# Mutating a minibinder against an HPt domain-containing protein

The target is an HPt domain-containing protein from Bacteroidales.

Target sequence: MKTDLSYLVDMTEGNKGLISEMIEIFSTQVNQYRSLMLQFYIEENWDEISHLAHKAKSSVAIMGMKDLAEKLKELELLARDGKDTERYPAMIDDFRNECKIAIAELQDYVSNR

Starting binder sequence: MKIKFTKKQKRRIRRVIYNLLRRARRWKRRGGGSPKAYEILKIVFDFVDDLHEDLEDDEDDEFEDE

Co-folded model of the target and the binder:
């Protein structure tokens, strides 16, 4: 559920300015990915959900969220085959909620006194 | 139906891509062959590839500013 700060710190060499920029991009991505996934779910467009899950996977991976990346890989594969579609709303909600927690943790790190 | 970024957000994205790739190139040039360095390089390149896809959808930057 939490980010692995060691990976993010290693990638950025501890540059809090760069981390702050990445958080802003991530927050935008999460909001748009979630909104689009829910829209495509209503449209029963599983292929587009699969494509969005793939992109979300790379975004959470760079933020150090390896467990969430594996969950998004599962969503990507399920949606590619149109399987277990009744699970998608909960999986999309879990994605958004975990990212919200991660964003708060990262913002605290950058704003550390 | 695609992810949209403002011009300010696109500048931020390009700045982040540049900085991540610069750091990745430095690690690669220094011969940092540790398993962790390799994993970091893969994560960075995958993320950059996905961001490039999103930026290319705005090729037709219909509006102004510079």
């Amino acid at each position: 559920m939490k980010t692995d700060l060691s990976y993010l710190v290693d990638m950025t060499e501890g540059n809090k300015g760069l981390i702050s920029e990445m958080i802003e991009i991530f927050s935008t991505q999460v909001n748009q990915y979630r909104s689009l996934m829910l829209q495509f779910y209503i449209e029963e467009n599983w292929d587009e959900i699969s494509h969005l899950a793939h992109k979300a996977k790379s975004s959470v991976a760079i933020m150090g969220m390896k467990d969430l990346a594996e969950k998004l890989k599962e969503l990507e594969l399920l949606a590619r085959d149109g399987k277990d579609t009744e699970r998608y709303p909960a999986m999309i909600d879990d994605f958004r909620n975990e990212c919200k927690i991660a964003i708060a943790e990262l913002q605290d790190y950058v704003s550390n006194r | 139906m695609k992810i949209k970024f403002t011009k300010k957000q696109k500048r931020r994205i390009r700045r982040v891509i540049y900085n991540l790739l610069r750091r990745a190139r430095r690690w690669k040039r220094r011969g940092g062959g540790s398993p962790k360095a390799y994993e970091i390089l893969k994560i960075v390149f995958d993320f950059v590839d996905d961001l490039h896809e999103d930026l290319e959808d705005d090729e037709d930057d219909e509006f102004e500013d510079e």

All structures and binding outcomes here are computed predictions, and none has been measured.

## Lys4 to Ser

Q: What happens to binding when the binder carries Lys4 to Ser?

A: Predicted binding deteriorates sharply against the reference, the best design so far, which for now is the starting binder. Lys4, in the binder's opening loop, hydrogen-bonds to target Gln32 through backbone. Serine could in principle keep such a bond, yet the candidate cannot be placed reliably, so the contacts leave the loss unexplained.

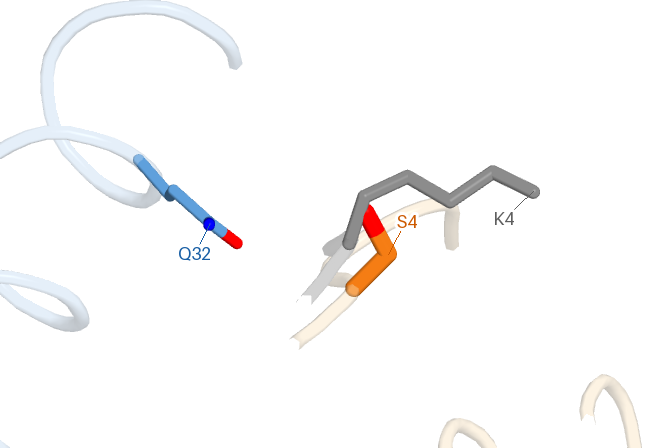
Lys4 to Ser beside target Gln32, with the old side chain gray, the new one orange and target residues blue. Dashes in these pictures mark polar contacts in a single prediction; the discussion ignores those that don't recur across predictions.

## Lys2 to Arg, Arg12 to Glu and Val44 to Ile

Q: Are these mutations together deleterious to binding?

A: Yes, they are predicted to be severely deleterious, and no dependable complex emerges. Binder Lys2 and Val44 only graze target Leu36 and Ile62, respectively, whereas Arg12, in helix 1, lies against target Glu21, Glu24 and Ile25. A glutamate there might be repelled by its acidic neighbors, but no mutation is isolated.

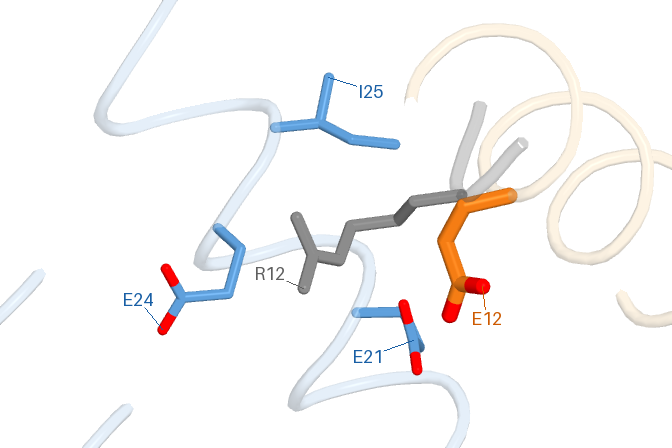
Arg12 to Glu, laid onto the reference pose, with target Glu21, Glu24 and Ile25.

## Lys2 to Phe

Q: Any binding penalty from Lys2 to Phe?

A: Yes, a penalty is predicted. The ring only brushes target Leu36, as the lysine does. Elsewhere, binder Leu20 gains target Met11, but binder Gln9 loses its hydrogen bond to target Thr28, and packing on target Met22 and Tyr7 thins. These distant shifts offer no clear cause.

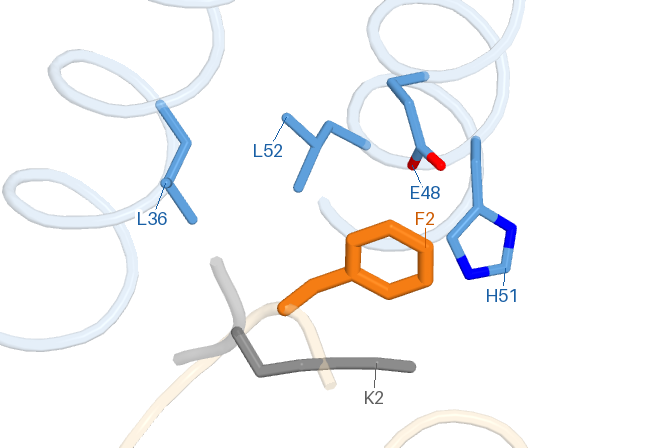
Lys2 to Phe with target Leu36, Glu48, His51 and Leu52.

## Arg12 to Leu

Q: What happens to binding when the binder carries Arg12 to Leu?

A: Binding probably stays level in the model, and the reference keeps Arg12. Leucine rests on target Glu21, Glu24 and Ile25 just as arginine does, suggesting that the hydrocarbon part of the side chain is enough here.

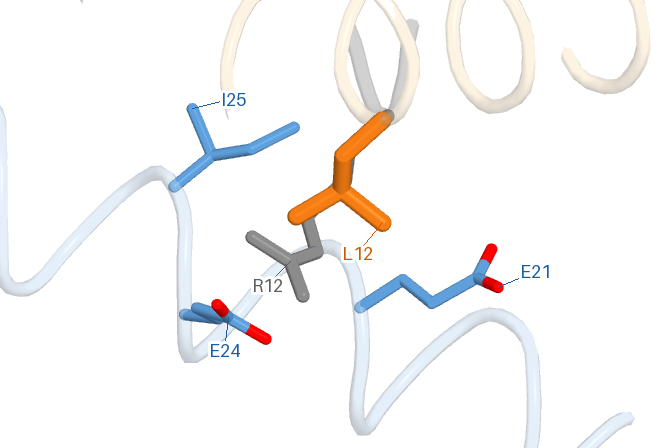
Arg12 to Leu with target Glu21, Glu24 and Ile25.

## Arg12 to Lys

Q: Is Arg12 to Lys deleterious to binding?

A: No, it is predicted to be neutral, and it is not adopted. Lysine still leans on target Glu21 and forms a salt bridge with Glu24, but gives up packing on Glu24 and Ile25. Charge pairing and packing seem roughly interchangeable at this position.

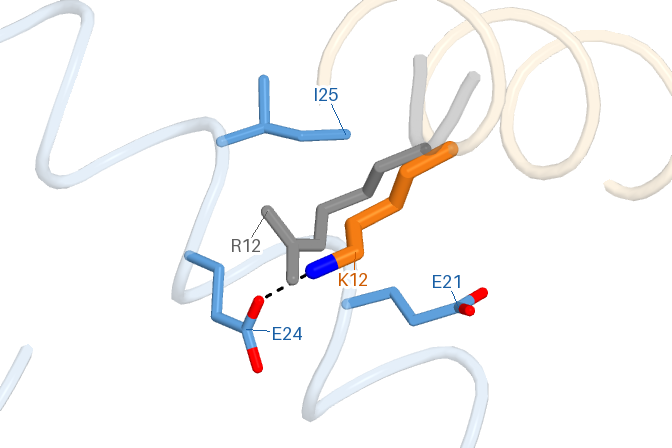
Arg12 to Lys with target Glu21, Glu24 and Ile25.

## Trp27 to Glu

Q: Any binding penalty from Trp27 to Glu?

A: Yes, the model predicts a penalty. Trp27, late in helix 1, covers target Asp10 and Met11, while glutamate makes no lasting contact. Binder Lys36 and Glu39 also loosen their hold on target Tyr7. Losing the broad ring probably matters, and a negative charge near Asp10 may add to the cost.

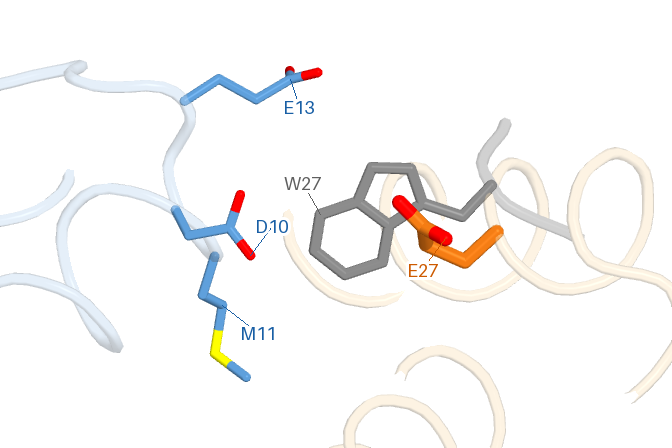
Trp27 to Glu with target Asp10, Met11 and Glu13.

## Ile43 to Asp

Q: What happens to binding when the binder carries Ile43 to Asp?

A: Predicted binding improves, and this candidate becomes the reference. Ile43, in helix 2, nestles against target Tyr7, Met11, Ala61 and Ile62. Aspartate trades that packing for a hydrogen bond to Tyr7 and a salt bridge with target Lys66, while binder Leu20 picks up Met11. Although the site looks hydrophobic, its polar groups apparently reward a short acidic side chain.

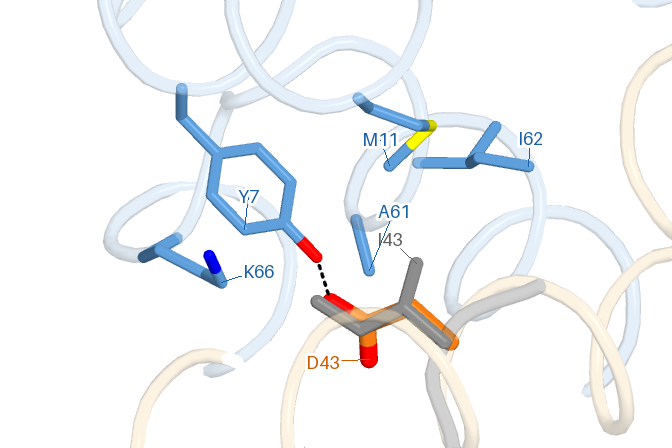
Ile43 to Asp with target Tyr7, Met11, Ala61, Ile62 and Lys66.

## Phe47 to Trp

Q: Is Phe47 to Trp deleterious to binding?

A: No, it is computed to be neutral, so the reference keeps Phe47. This helix 2 residue sits on target Ser59 and Ile62. Tryptophan extends the contact to target Met22, Ile25 and Gln29, and hydrogen-bonds to Gln29 and Ser59. Binder Glu53 loses its hydrogen bond to target His51, but it is unclear why the richer contacts bring no net gain.

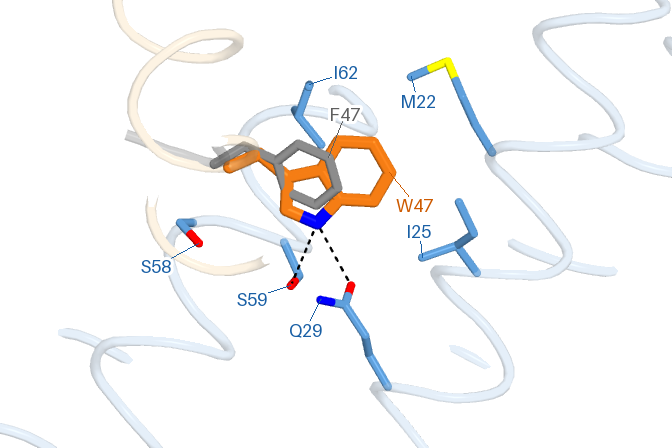
Phe47 to Trp with target Met22, Ile25, Gln29, Ser58, Ser59 and Ile62.

## Asp43 to Glu, Val44 to Ile and Glu53 to Asp

Q: Any binding penalty from these mutations together?

A: Yes, a penalty is expected. Binder Glu43 touches target Ala61 but lacks aspartate's bonds to target Tyr7 and Lys66. Binder Asp53 keeps the salt bridge with target Lys55 but drops the hydrogen bond to His51. Ile44, like valine, contacts target Met11. The charges are unchanged, so side-chain length probably matters, though the blame cannot be divided.

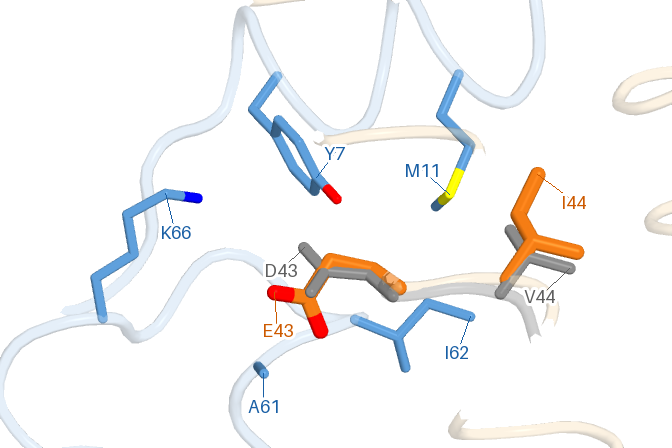
Asp43 to Glu and Val44 to Ile with target Tyr7, Met11, Ala61, Ile62 and Lys66.

## Lys4 to Asp, Arg12 to Tyr and Arg15 to Leu

Q: What happens to binding when the binder carries these mutations?

A: Predicted binding deteriorates greatly, and the binder's position becomes uncertain. In the reference, binder Arg12 and Arg15 form salt bridges with target Glu24 and Glu21, respectively, and Lys4 has its backbone bond to target Gln32. Stripping positive charge from a binder facing acidic residues could hurt, but so could replacing Lys4, which is costly even with serine alone.

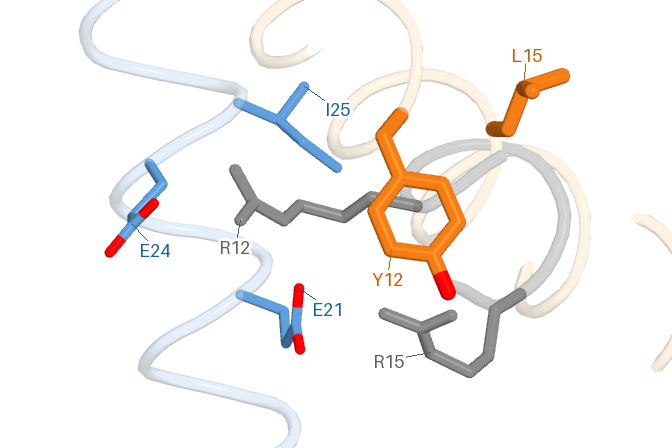
Arg12 to Tyr and Arg15 to Leu, laid onto the reference pose, with target Glu21, Glu24 and Ile25.

## Phe47 to Leu

Q: Is Phe47 to Leu deleterious to binding?

A: Yes, strongly so in the prediction, which yields no trustworthy arrangement of the two proteins. Leucine is hydrophobic too, but smaller than the ring that lies on target Ser59 and Ile62. Since tryptophan is tolerated, the site seems to need a large aromatic side chain.

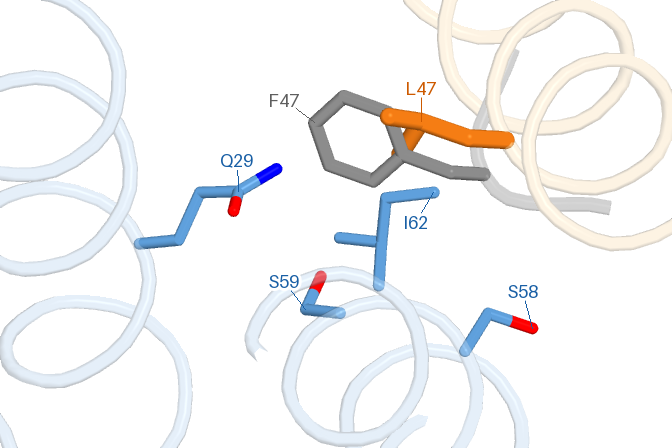
Phe47 to Leu with target Gln29, Ser58, Ser59 and Ile62.

## Arg15 to Asp, Asp46 to Glu and Phe47 to Leu

Q: Any binding penalty from this combination?

A: Yes, a heavy predicted penalty, with no convincing docked structure. Binder Asp15 puts an acid where arginine pairs with target Glu21, while binder Asp46 hardly reaches target Ser58 to begin with. Leu47 alone causes a large loss, so this candidate says little about the other mutations.

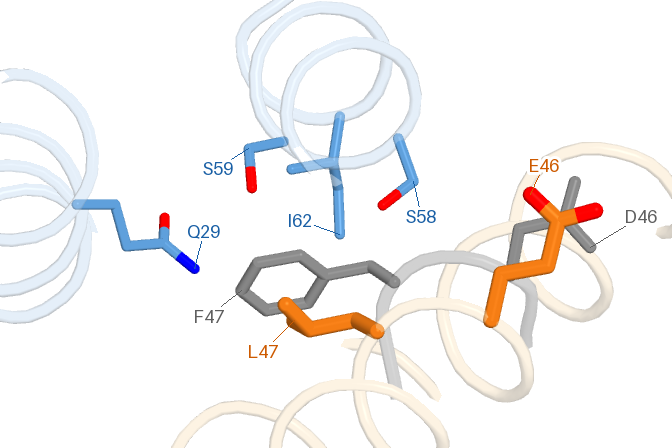
Phe47 to Leu and Asp46 to Glu, laid onto the reference pose, with target Gln29, Ser58, Ser59 and Ile62.

## Trp27 to His

Q: What happens to binding when the binder carries Trp27 to His?

A: Computed binding deteriorates steeply, and the model cannot settle on a complex. In the reference, Trp27 lies against target Asp10 and hydrogen-bonds to its backbone. Histidine can also donate a hydrogen bond, but is smaller and more polar. As glutamate also fares poorly, tryptophan's size and reach probably count.

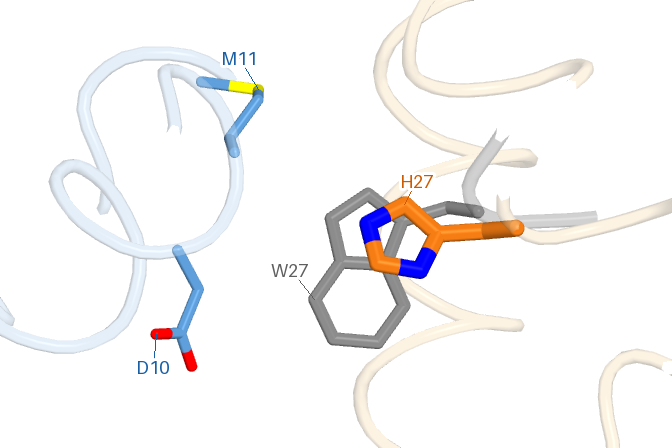
Trp27 to His with target Asp10 and Met11.

## Arg23 to Leu

Q: Is Arg23 to Leu deleterious to binding?

A: No; it is predicted to be advantageous, and the candidate becomes the reference. Arg23, in helix 1, hydrogen-bonds to the backbone of target Thr12, touches Thr12 and Leu18, and forms a salt bridge with Glu13. Leucine simply packs against Thr12 and Glu13. Meanwhile, binder Trp27 shifts its hydrogen bond from the backbone of target Asp10 to that of Met11. A compact nonpolar side chain may fit more snugly, at a lower cost in shedding water.

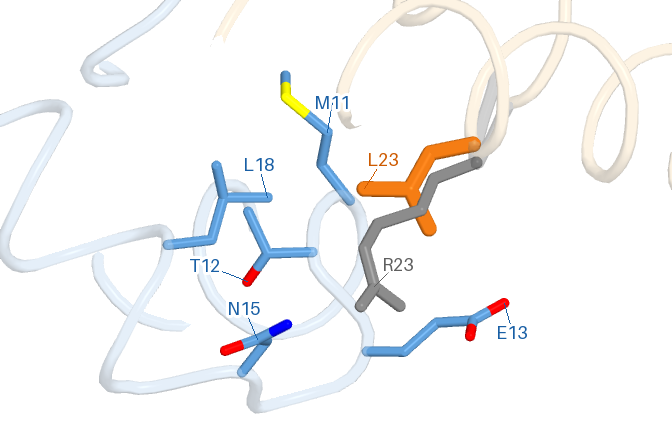
Arg23 to Leu with target Met11, Thr12, Glu13, Asn15 and Leu18.

## Lys28 to Gln

Q: Any binding penalty from Lys28 to Gln?

A: None is predicted, and no bonus either, so Lys28 stays. Neither side chain at this helix 1 position makes persistent contact with the target, which probably explains the indifference.

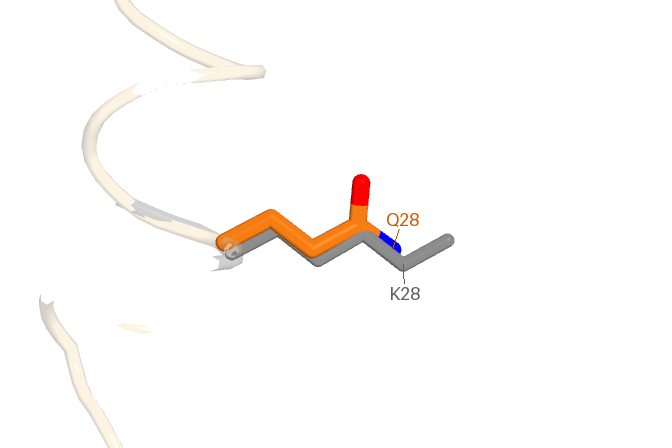
Lys28 to Gln, with no target residue near enough to be drawn.

## Ile3 to Val, Glu39 to Gln and Phe47 to Trp

Q: What happens to binding when the binder carries these mutations?

A: Predicted binding improves, and all these mutations are carried forward. In the opening loop, Val3 keeps target Gln32 and Tyr33 but releases Leu36. In helix 2, Gln39 stays against target Tyr7 and adds a backbone hydrogen bond to it, while both it and binder Asp43 lose their salt bridges with target Lys66.

Binder Trp47 reaches beyond target Ser59 and Ile62 to Met22, Ile25, Gln29 and Met63, hydrogen-bonding to Gln29 and Ser59. That looks favorable, but tryptophan alone is neutral in an earlier reference, so the credit belongs to the combination.

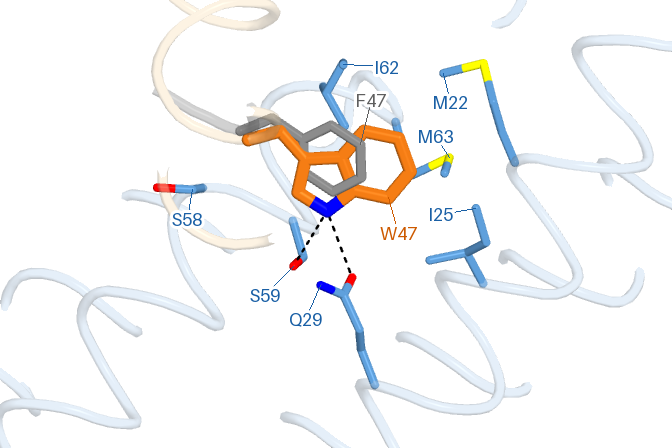
Phe47 to Trp with target Met22, Ile25, Gln29, Ser58, Ser59, Ile62 and Met63.

## The resulting design

This last candidate is the best overall, with a confidently modelled interface and far better predicted binding than the start. It carries Ile3 to Val, Arg23 to Leu, Glu39 to Gln, Ile43 to Asp and Phe47 to Trp.

Final binder sequence: MKVKFTKKQKRRIRRVIYNLLRLARRWKRRGGGSPKAYQILKDVFDWVDDLHEDLEDDEDDEFEDE

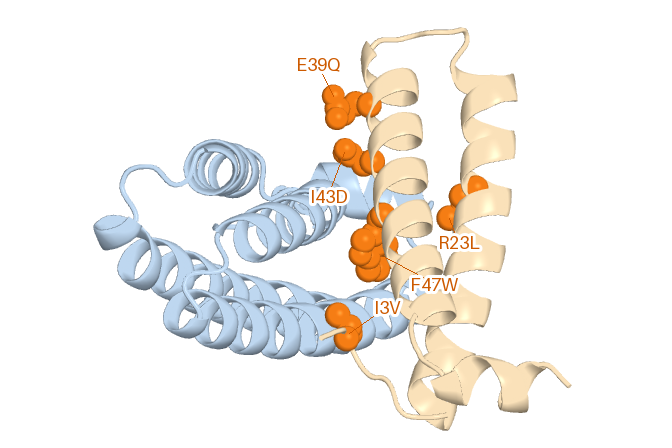
The whole final complex, with the target pale blue, the binder pale orange and the mutated side chains as orange spheres.

## What this target wants from a binder

The predictions favor large aromatics at binder positions 27 and 47: tryptophan over target Asp10 and Met11, and phenylalanine or tryptophan against target Ser59 and Ile62. They also favor leucine at 23, beside target Thr12 and Glu13, aspartate at 43, bonded to target Tyr7, and lysine at 4. Position 12 accepts arginine, lysine or leucine, while Val3 and Gln39 are supported only in combination.

Other modelled contacts persist from start to finish, though their importance is not tested singly. Binder Ile13, Val16 and Leu20 cover the hydrophobic patch of target Leu18, Met22 and Ile25. Binder Arg15, Arg26 and Lys36 pair with target Glu21, Glu13 and Asp10, respectively, and binder Glu53 and Asp54 with target Lys55.

The predictions disfavor smaller side chains in place of Trp27 or Phe47, serine at 4 and phenylalanine at 2. Less certainly, because the evidence comes from combined mutations, they argue against acids at 12 or 15 and against altering the lengths of Asp43 and Glu53.